Reshaping a nanobody against methylmalonyl-CoA mutase

The surface this nanobody covers on methylmalonyl-CoA mutase is made of two helices, with strands and loops between and beside them. It offers a mix of hydrophobic side chains, charged groups and exposed backbone. Every structure and binding effect described here is computed, not measured.

Target sequence: MGDEKRIKVLVAKPGLDGHDRGAKVVAQALKAAGMEVIYSGLHKTVDQIVNIAIQEDVDVIGLSIMSGAHIPISQKLFKRLAEKGITDKAVFVGGVIPGQDIPKLMEIGVTGVFPGGTPLSETIAFLKKTAKRV

Starting nanobody: QVQLVESGGGLVQPGGSLRLSCVASGFIFDVLYMNWFRQAPGKEREFVAGVMVYISYPYYADSVKGRFTVSRDDAKNTVYLQMNSLKPEDTGVYYCKRTYPDGGESLWGQGTQVTVSS

Folding the sequences together gives this model.
């Protein structure tokens, strides 16, 4: 096999959510699990997130959304990815996500949804299994 | 044969319980989602509950949270829906659905009827 490139993850908080403690904890756990992590900071637009993801050539875009805007933000993200012909990045959504919205996010194209309370070890295991998918 | 087969439906009084089974054939549980949907006559299918199989993470529609529980038995390739405190509005045909994270081809079962009535 040779050396495998480490999984590179962008952790982003789109929109007006000012609470970044959970996203920073997730970012630290991903780093401890051997991933390369870019934390974008607060209040990024979808366009900024896509541009960072392209510029950094990430494998995974992880959105932390507490605002309830997870459906429209995800729809916009996938529209922008499609416009740029990007099909090789997995998208994960975490935060305050009602259970009934999980299948809606999956229909948009989201690879994994991790509402608050999902154990970090399980989130990491799922991300590692799915991060190289097309 | 790749298929999903639901069972365990029936007629039950309000406040009663039922346990539905969804048996998978022709594939094994790995990185996939198993969801329960239900459909009342004249209405669209609506999400009920599901599980991220790889990590055994269950999730629920708000209308059933606290009353319904999803579980699984990997040795039997089966997902269960335990329905407690049933109400007339829970009446419908219950379907299980396999979904892959990458949006691959979905698979539906044939459904099992649940009727909650006095």

Residues are numbered sequentially along each chain, not by an antibody scheme. At the start, the binder's CDR1 and CDR2 loops gather around the target's Phe126, CDR3 rests on the target's Thr111, and the framework meets the helix carrying the target's Gln100. Each new design is made from the best design so far.

D102Y, in CDR3, seems to help predicted binding. The binder's Asp102 has no lasting contact with the target, whereas tyrosine lies against the target's Arg133. Aromatic rings pair well with arginine's flat, charged end, which may explain the gain. D102Y is carried forward.

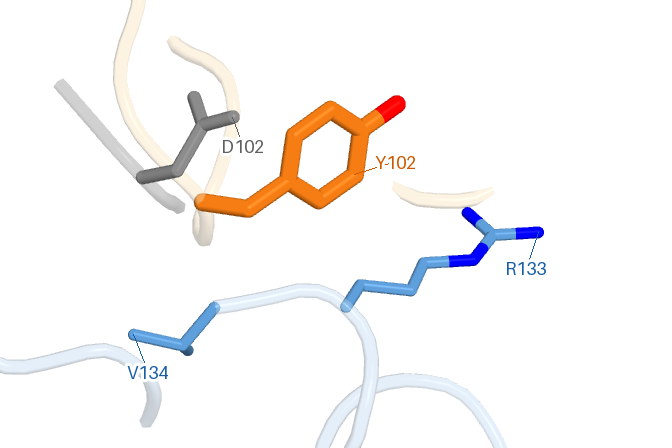
D102Y beside the target's Arg133 and Val134, with the old side chain in gray, the new one in orange and target residues in blue. Dashes in these pictures mark polar contacts in a single prediction; some don't hold up in repeat predictions, and the text doesn't count them.

When Y59R is introduced in CDR2, the modelled complex is far weaker. The binder's Tyr59 sits against the target's Ile102, and with arginine there the nanobody cannot be placed reliably. A charge is probably a poor substitute for a ring beside this hydrophobic side chain.

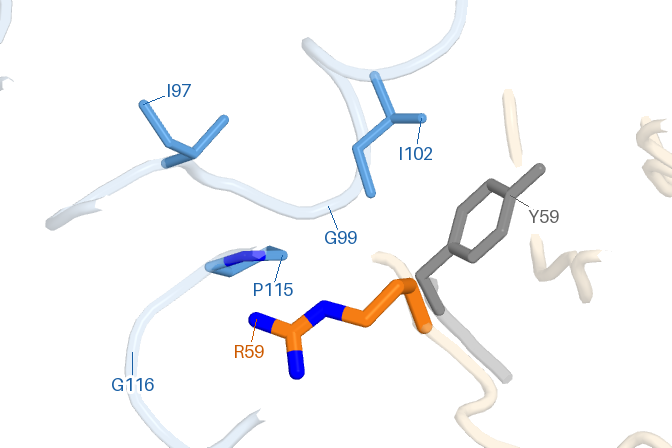
Y59R with the target's Ile97, Ile102 and Pro115.

P101S, in CDR3, is predicted to make the binder much less potent. The binder's Pro101 nestles against the target's Thr111 and Phe126, while serine holds neither. The binder's Asp30 gains salt bridges to the target's Lys129 and Arg133, but some framework contacts disappear. Proline probably supplies both a nonpolar surface and a stiffer loop.

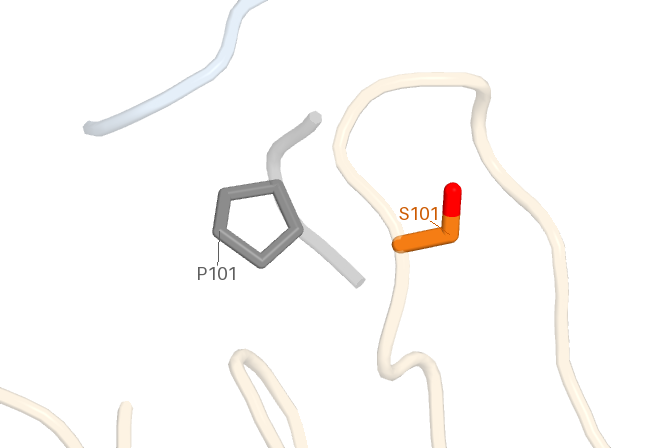
P101S, with the old binder laid onto the new pose.

The predicted outcome of Y54H, in CDR2, is a loss of binding. Histidine touches the target's Phe126 and Lys129 just as tyrosine does, so the contacts do not explain the drop. Tyrosine stays.

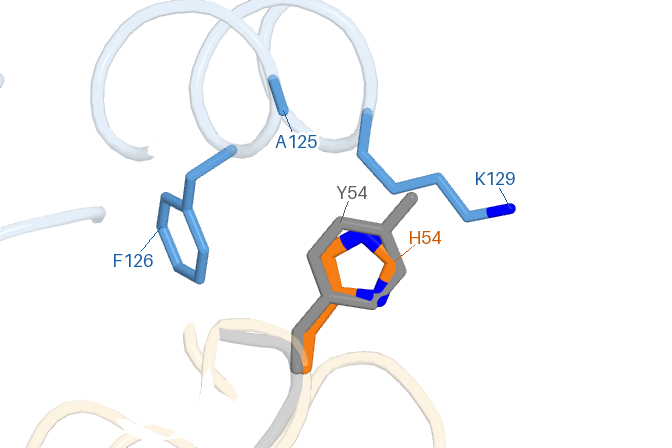
Y54H with the target's Ala125, Phe126 and Lys129.

Y33F/P101D/Y102K seems to hurt modelled binding badly. In CDR1, the binder's Phe33 still meets the target's Met106, but leaves Phe126 and lacks the hydroxyl that bonded to the target's Thr111 backbone. In CDR3, Asp101 trades proline's packing for a salt bridge to the target's Arg133, and Lys102 finds no steady partner. The whole pose shifts, and the blame cannot be assigned to one substitution.

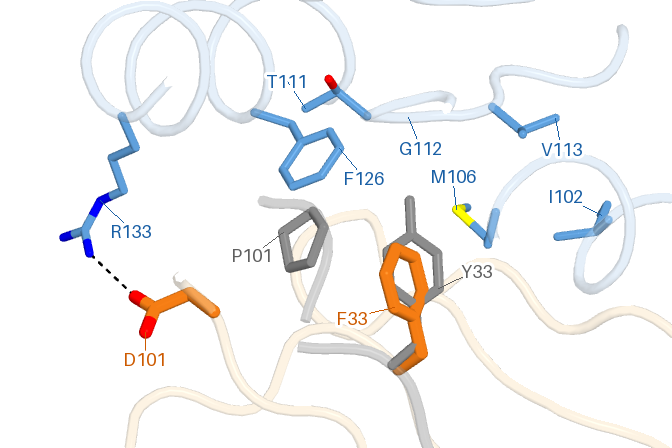
Y33F and P101D with the target's Met106, Thr111, Phe126 and Arg133.

With Y54Q, the complex is predicted to be weaker. Glutamine keeps tyrosine's contact with the target's Lys129 but loses the one with Phe126. Together with the histidine result, this suggests that a large aromatic ring is useful while the binder's position 54 lies against this helix.

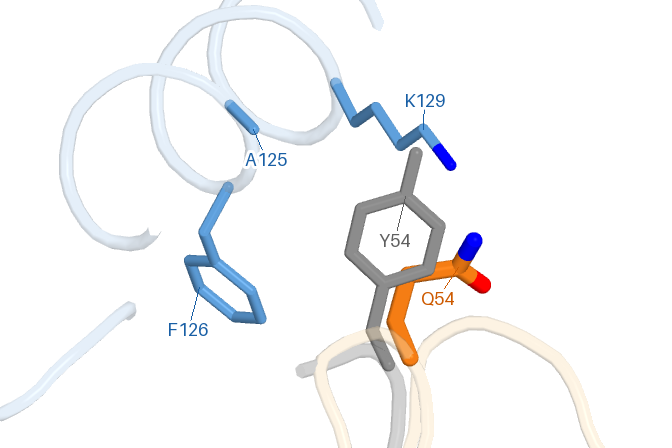
Y54Q with the target's Ala125, Phe126 and Lys129.

Y33E/I55Y/Y59H is expected to leave the binder far less potent than the best design so far. No trustworthy pose emerges, so only the old contacts can guide us: the binder's Tyr33 on the target's Met106, Phe126 and Thr111, its Ile55 on the target's Glu122, and its Tyr59 on the target's Ile102. Putting glutamate among hydrophobic neighbors is one plausible cost.

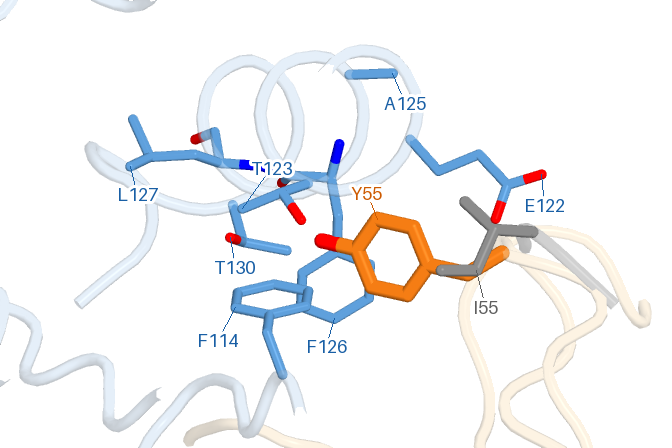
I55Y laid onto the earlier design's pose, near the target's Phe114, Glu122 and Phe126.

For V31A/P101S/Y102R, the computed outcome is a large loss, with no well-defined complex. In CDR1, alanine trims a valine that touches the target's Phe126 and Lys129, while in CDR3 arginine replaces the tyrosine lying on the target's Arg133. P101S is already very damaging alone, so this design says little about its companions.

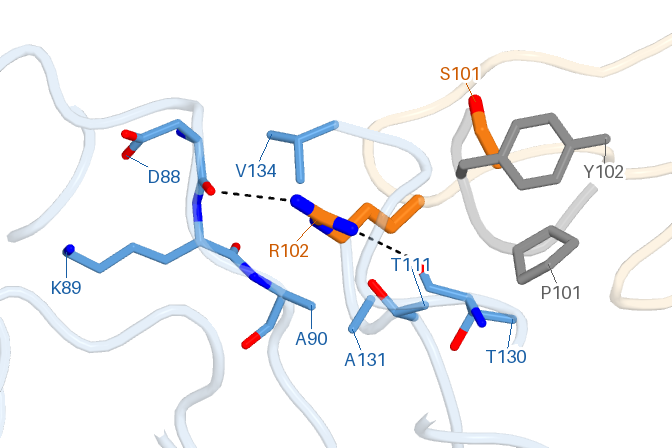
Y102R and P101S with the target's Ala90, Thr111 and Thr130.

D30E/Y54P/Y59F seems to hurt predicted binding. The binder's Asp30 only grazes the target's Lys129, and glutamate makes no stable contact. The binder's Pro54 keeps the target's Lys129 but gives up Phe126, while its Phe59 still covers the target's Ile102. Elsewhere, the binder's Val31 leaves Phe126 and its Tyr33 loses the backbone hydrogen bond, although its Pro101 gains the target's Thr130. Thinner packing around the target's Phe126 may contribute to the decline.

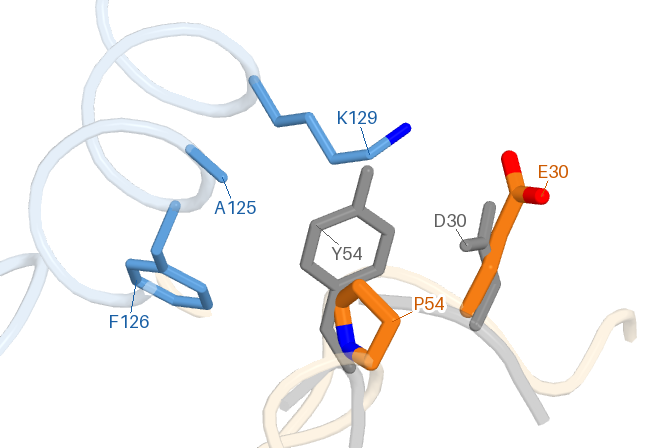
Y54P and D30E with the target's Ala125, Phe126 and Lys129.

When T99E/P101W/Y102E is introduced, the modelled complex is much weaker and its arrangement is uncertain. These CDR3 substitutions replace residues resting on the target's Met106, Thr111, Phe126 and Arg133. Glutamate may be unwelcome beside methionine, and tryptophan may be too bulky for proline's place.

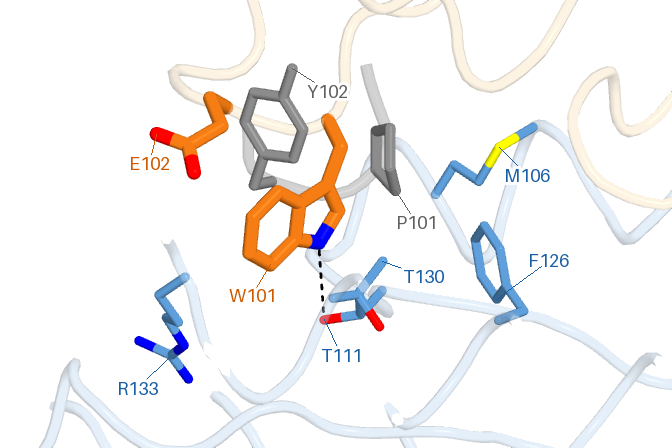
P101W and Y102E with the target's Thr111, Phe126 and Arg133.

D30G/Y100H/P101N is predicted to render the binder far less potent, with no dependable placement on the target. The binder's Asp30 and Tyr100 merely brush the target's Lys129 and Met106, respectively. That makes the loss of the well-packed proline the likeliest cause, though this design does not isolate it.

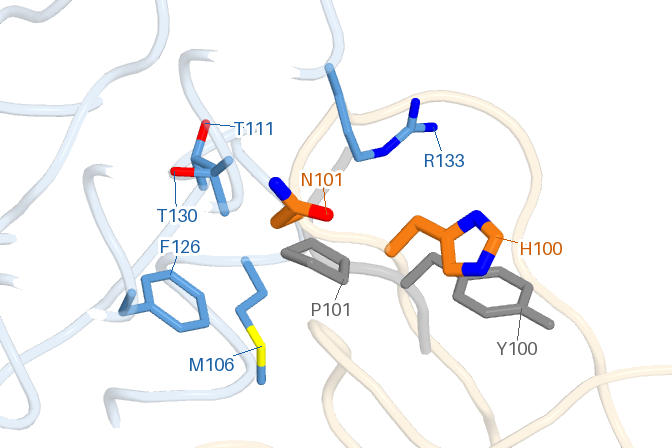
P101N and Y100H with the target's Met106, Thr111 and Phe126.

The predicted result of Y57G/Y59I/P101A is a steep fall in target engagement. It removes the CDR2 rings that lie on the target's Pro115 and Ile102, along with the CDR3 proline, and no convincing pose remains. Smaller side chains and looser loops could both play a part.

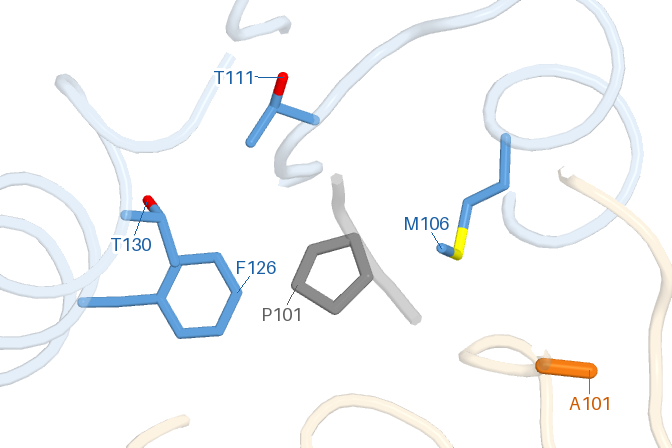
P101A laid onto the earlier design's pose, near the target's Met106, Thr111, Phe126 and Thr130.

V31W/Y57N/Y102R seems to help modelled binding. The binder's Trp31 keeps valine's contacts with the target's Phe126 and Lys129, and its broader ring also reaches Ala125. The binder's Asn57 exchanges packing on the target's Pro115 for contact and a hydrogen bond with Thr118. The binder's Arg102 lies along the target's Ala90, Thr111 and Thr130 instead of Arg133, donating a hydrogen bond to the Thr130 backbone.

Neighbors adjust too. The binder's Ser56 now hydrogen-bonds to the target's Glu122, and its Pro101 reaches the target's Thr130. Meanwhile its Tyr33 and Tyr54 come off the target's Phe126, and Tyr54 also leaves Lys129. Wider packing and new hydrogen bonds plausibly outweigh those losses, but no single substitution can take the credit. All three are carried forward as the best design so far.

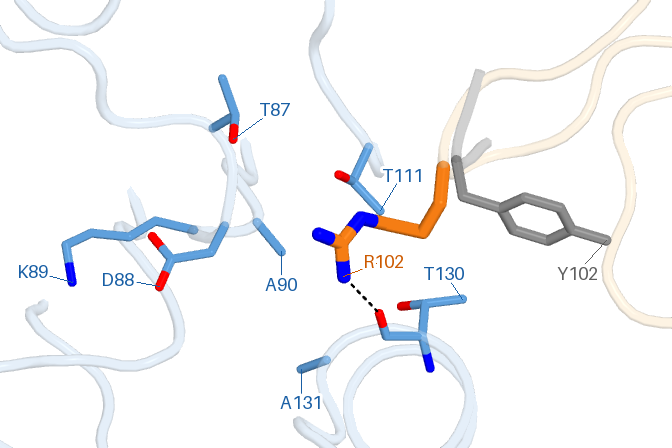
Y102R with the target's Ala90, Thr111 and Thr130.

With Y33K/Y54G/S56Q, the complex is predicted to be far weaker, and its geometry is unresolved. In the best design so far, the binder's Tyr33 touches the target's Met106 and bonds to the backbone of Thr111 and Val113, a combination lysine is unlikely to reproduce. Glutamine may also be too long to bond to the target's Glu122 as serine does, while glycine could loosen CDR2.

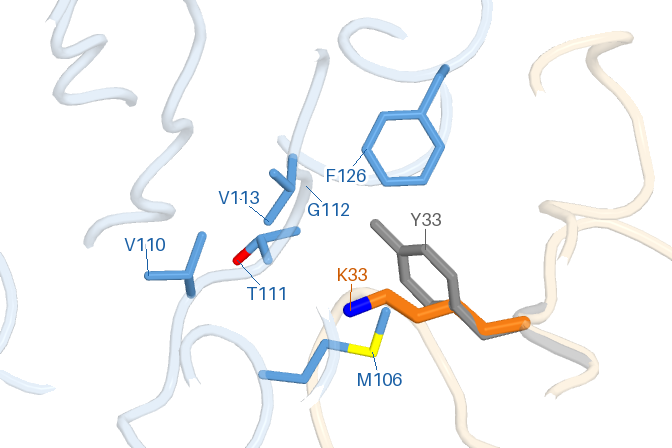
Y33K laid onto the earlier design's pose, near the target's Met106, Thr111 and Val113.

Y54Q, in this new setting, is expected to leave the binder about equally potent. Tyrosine and glutamine both just skim the target's Glu122, and a new contact between the binder's Phe37 and the target's Pro103 brings no clear benefit. The same substitution probably hurt earlier because the ring then had packing to lose. Tyrosine is retained.

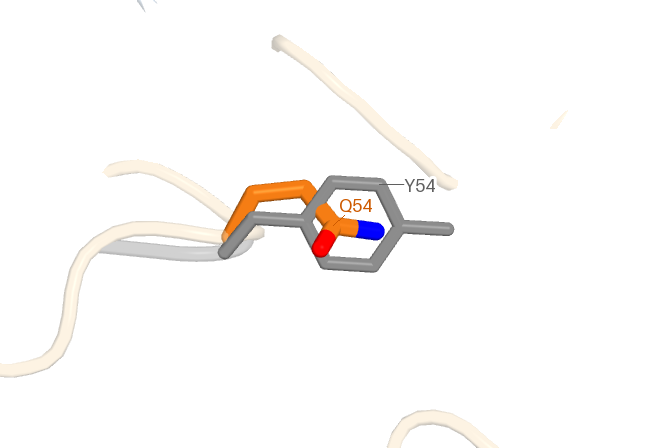
Y54Q on the binder, with no target residue close enough to be drawn.

The computed outcome of Y54F/N57W/T99I is a large loss of binding. All three new side chains find partners on the target: phenylalanine meets Phe126, tryptophan covers Gly117, Thr118 and Pro119, and isoleucine meets Met106. However, the hydrogen bond from the binder's Asn57 goes, as do those from its Tyr33 to the target's Thr111 and from its Ser56 backbone to the target's Glu122. The binder's Met52 also leaves the target's Phe126. Added hydrophobic contact apparently cannot repay these losses.

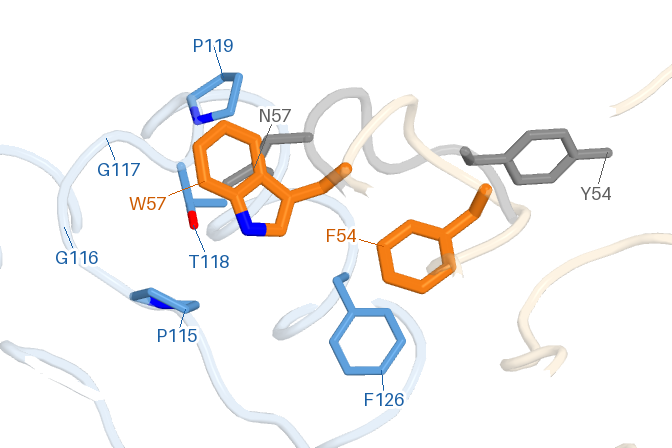
N57W and Y54F with the target's Gly117, Thr118, Pro119 and Phe126.

Y33T seems to hurt predicted binding. Threonine hardly reaches the target's Met106 and is presumably too short to make tyrosine's bonds to the target's Thr111 and Val113 backbone. The binder's Asn57 also swaps the target's Thr118 for the Gly117 backbone, and its Ile55 gains the target's Phe126. The substitution is dropped.

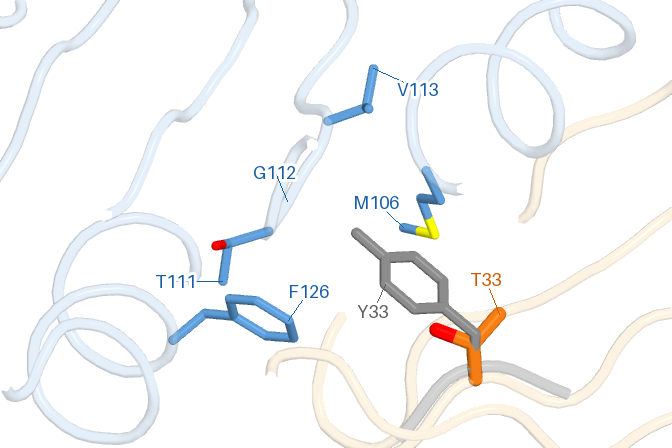
Y33T with the target's Met106, Thr111 and Val113.

The best design overall differs from the start by V31W/Y57N/D102R, with position 102 arriving by way of tyrosine. It is predicted to bind far better than the starting nanobody, and its interface is modelled with confidence.

Final nanobody: QVQLVESGGGLVQPGGSLRLSCVASGFIFDWLYMNWFRQAPGKEREFVAGVMVYISNPYYADSVKGRFTVSRDDAKNTVYLQMNSLKPEDTGVYYCKRTYPRGGESLWGQGTQVTVSS

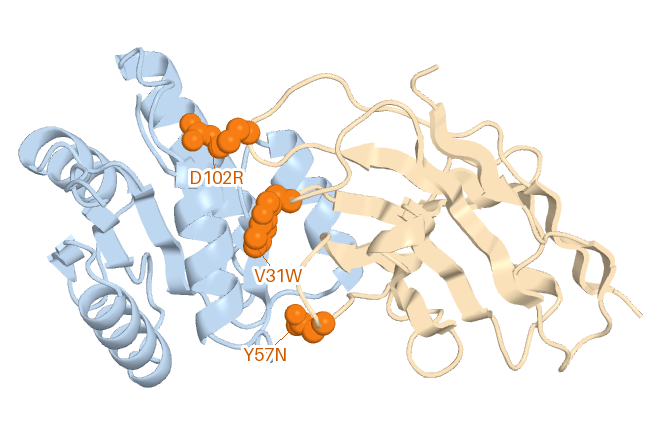
The final complex, with the target in pale blue, the binder in pale orange and the V31W/Y57N/D102R side chains as orange spheres.

The predictions favor a binder that covers the target's Phe126 and its surroundings with nonpolar side chains, here the binder's Trp31, Met52 and Pro101. They favor tyrosine at binder position 33, with a ring for the target's Met106 and a hydroxyl for the exposed strand backbone, and an aromatic ring at position 59 against the target's Ile102. The framework's Phe47 and Asp62 hold the region around the target's Gln100, though neither is varied here.

Around that core, the predictions favor well-placed hydrogen bonds: the binder's small Ser56 and Asn57 to the target's Glu122 and Thr118, and its long Arg102 to the target's Thr130 backbone. The support for the binder's Trp31, Asn57 and Arg102 applies to them as a set, and with them in place position 54 tolerates glutamine. The changes to avoid are replacing the binder's Pro101, which fares far worse in every design that tries it, shortening Tyr33, putting a charge at position 33 or 59, and trading hydrogen bonds for hydrophobic bulk.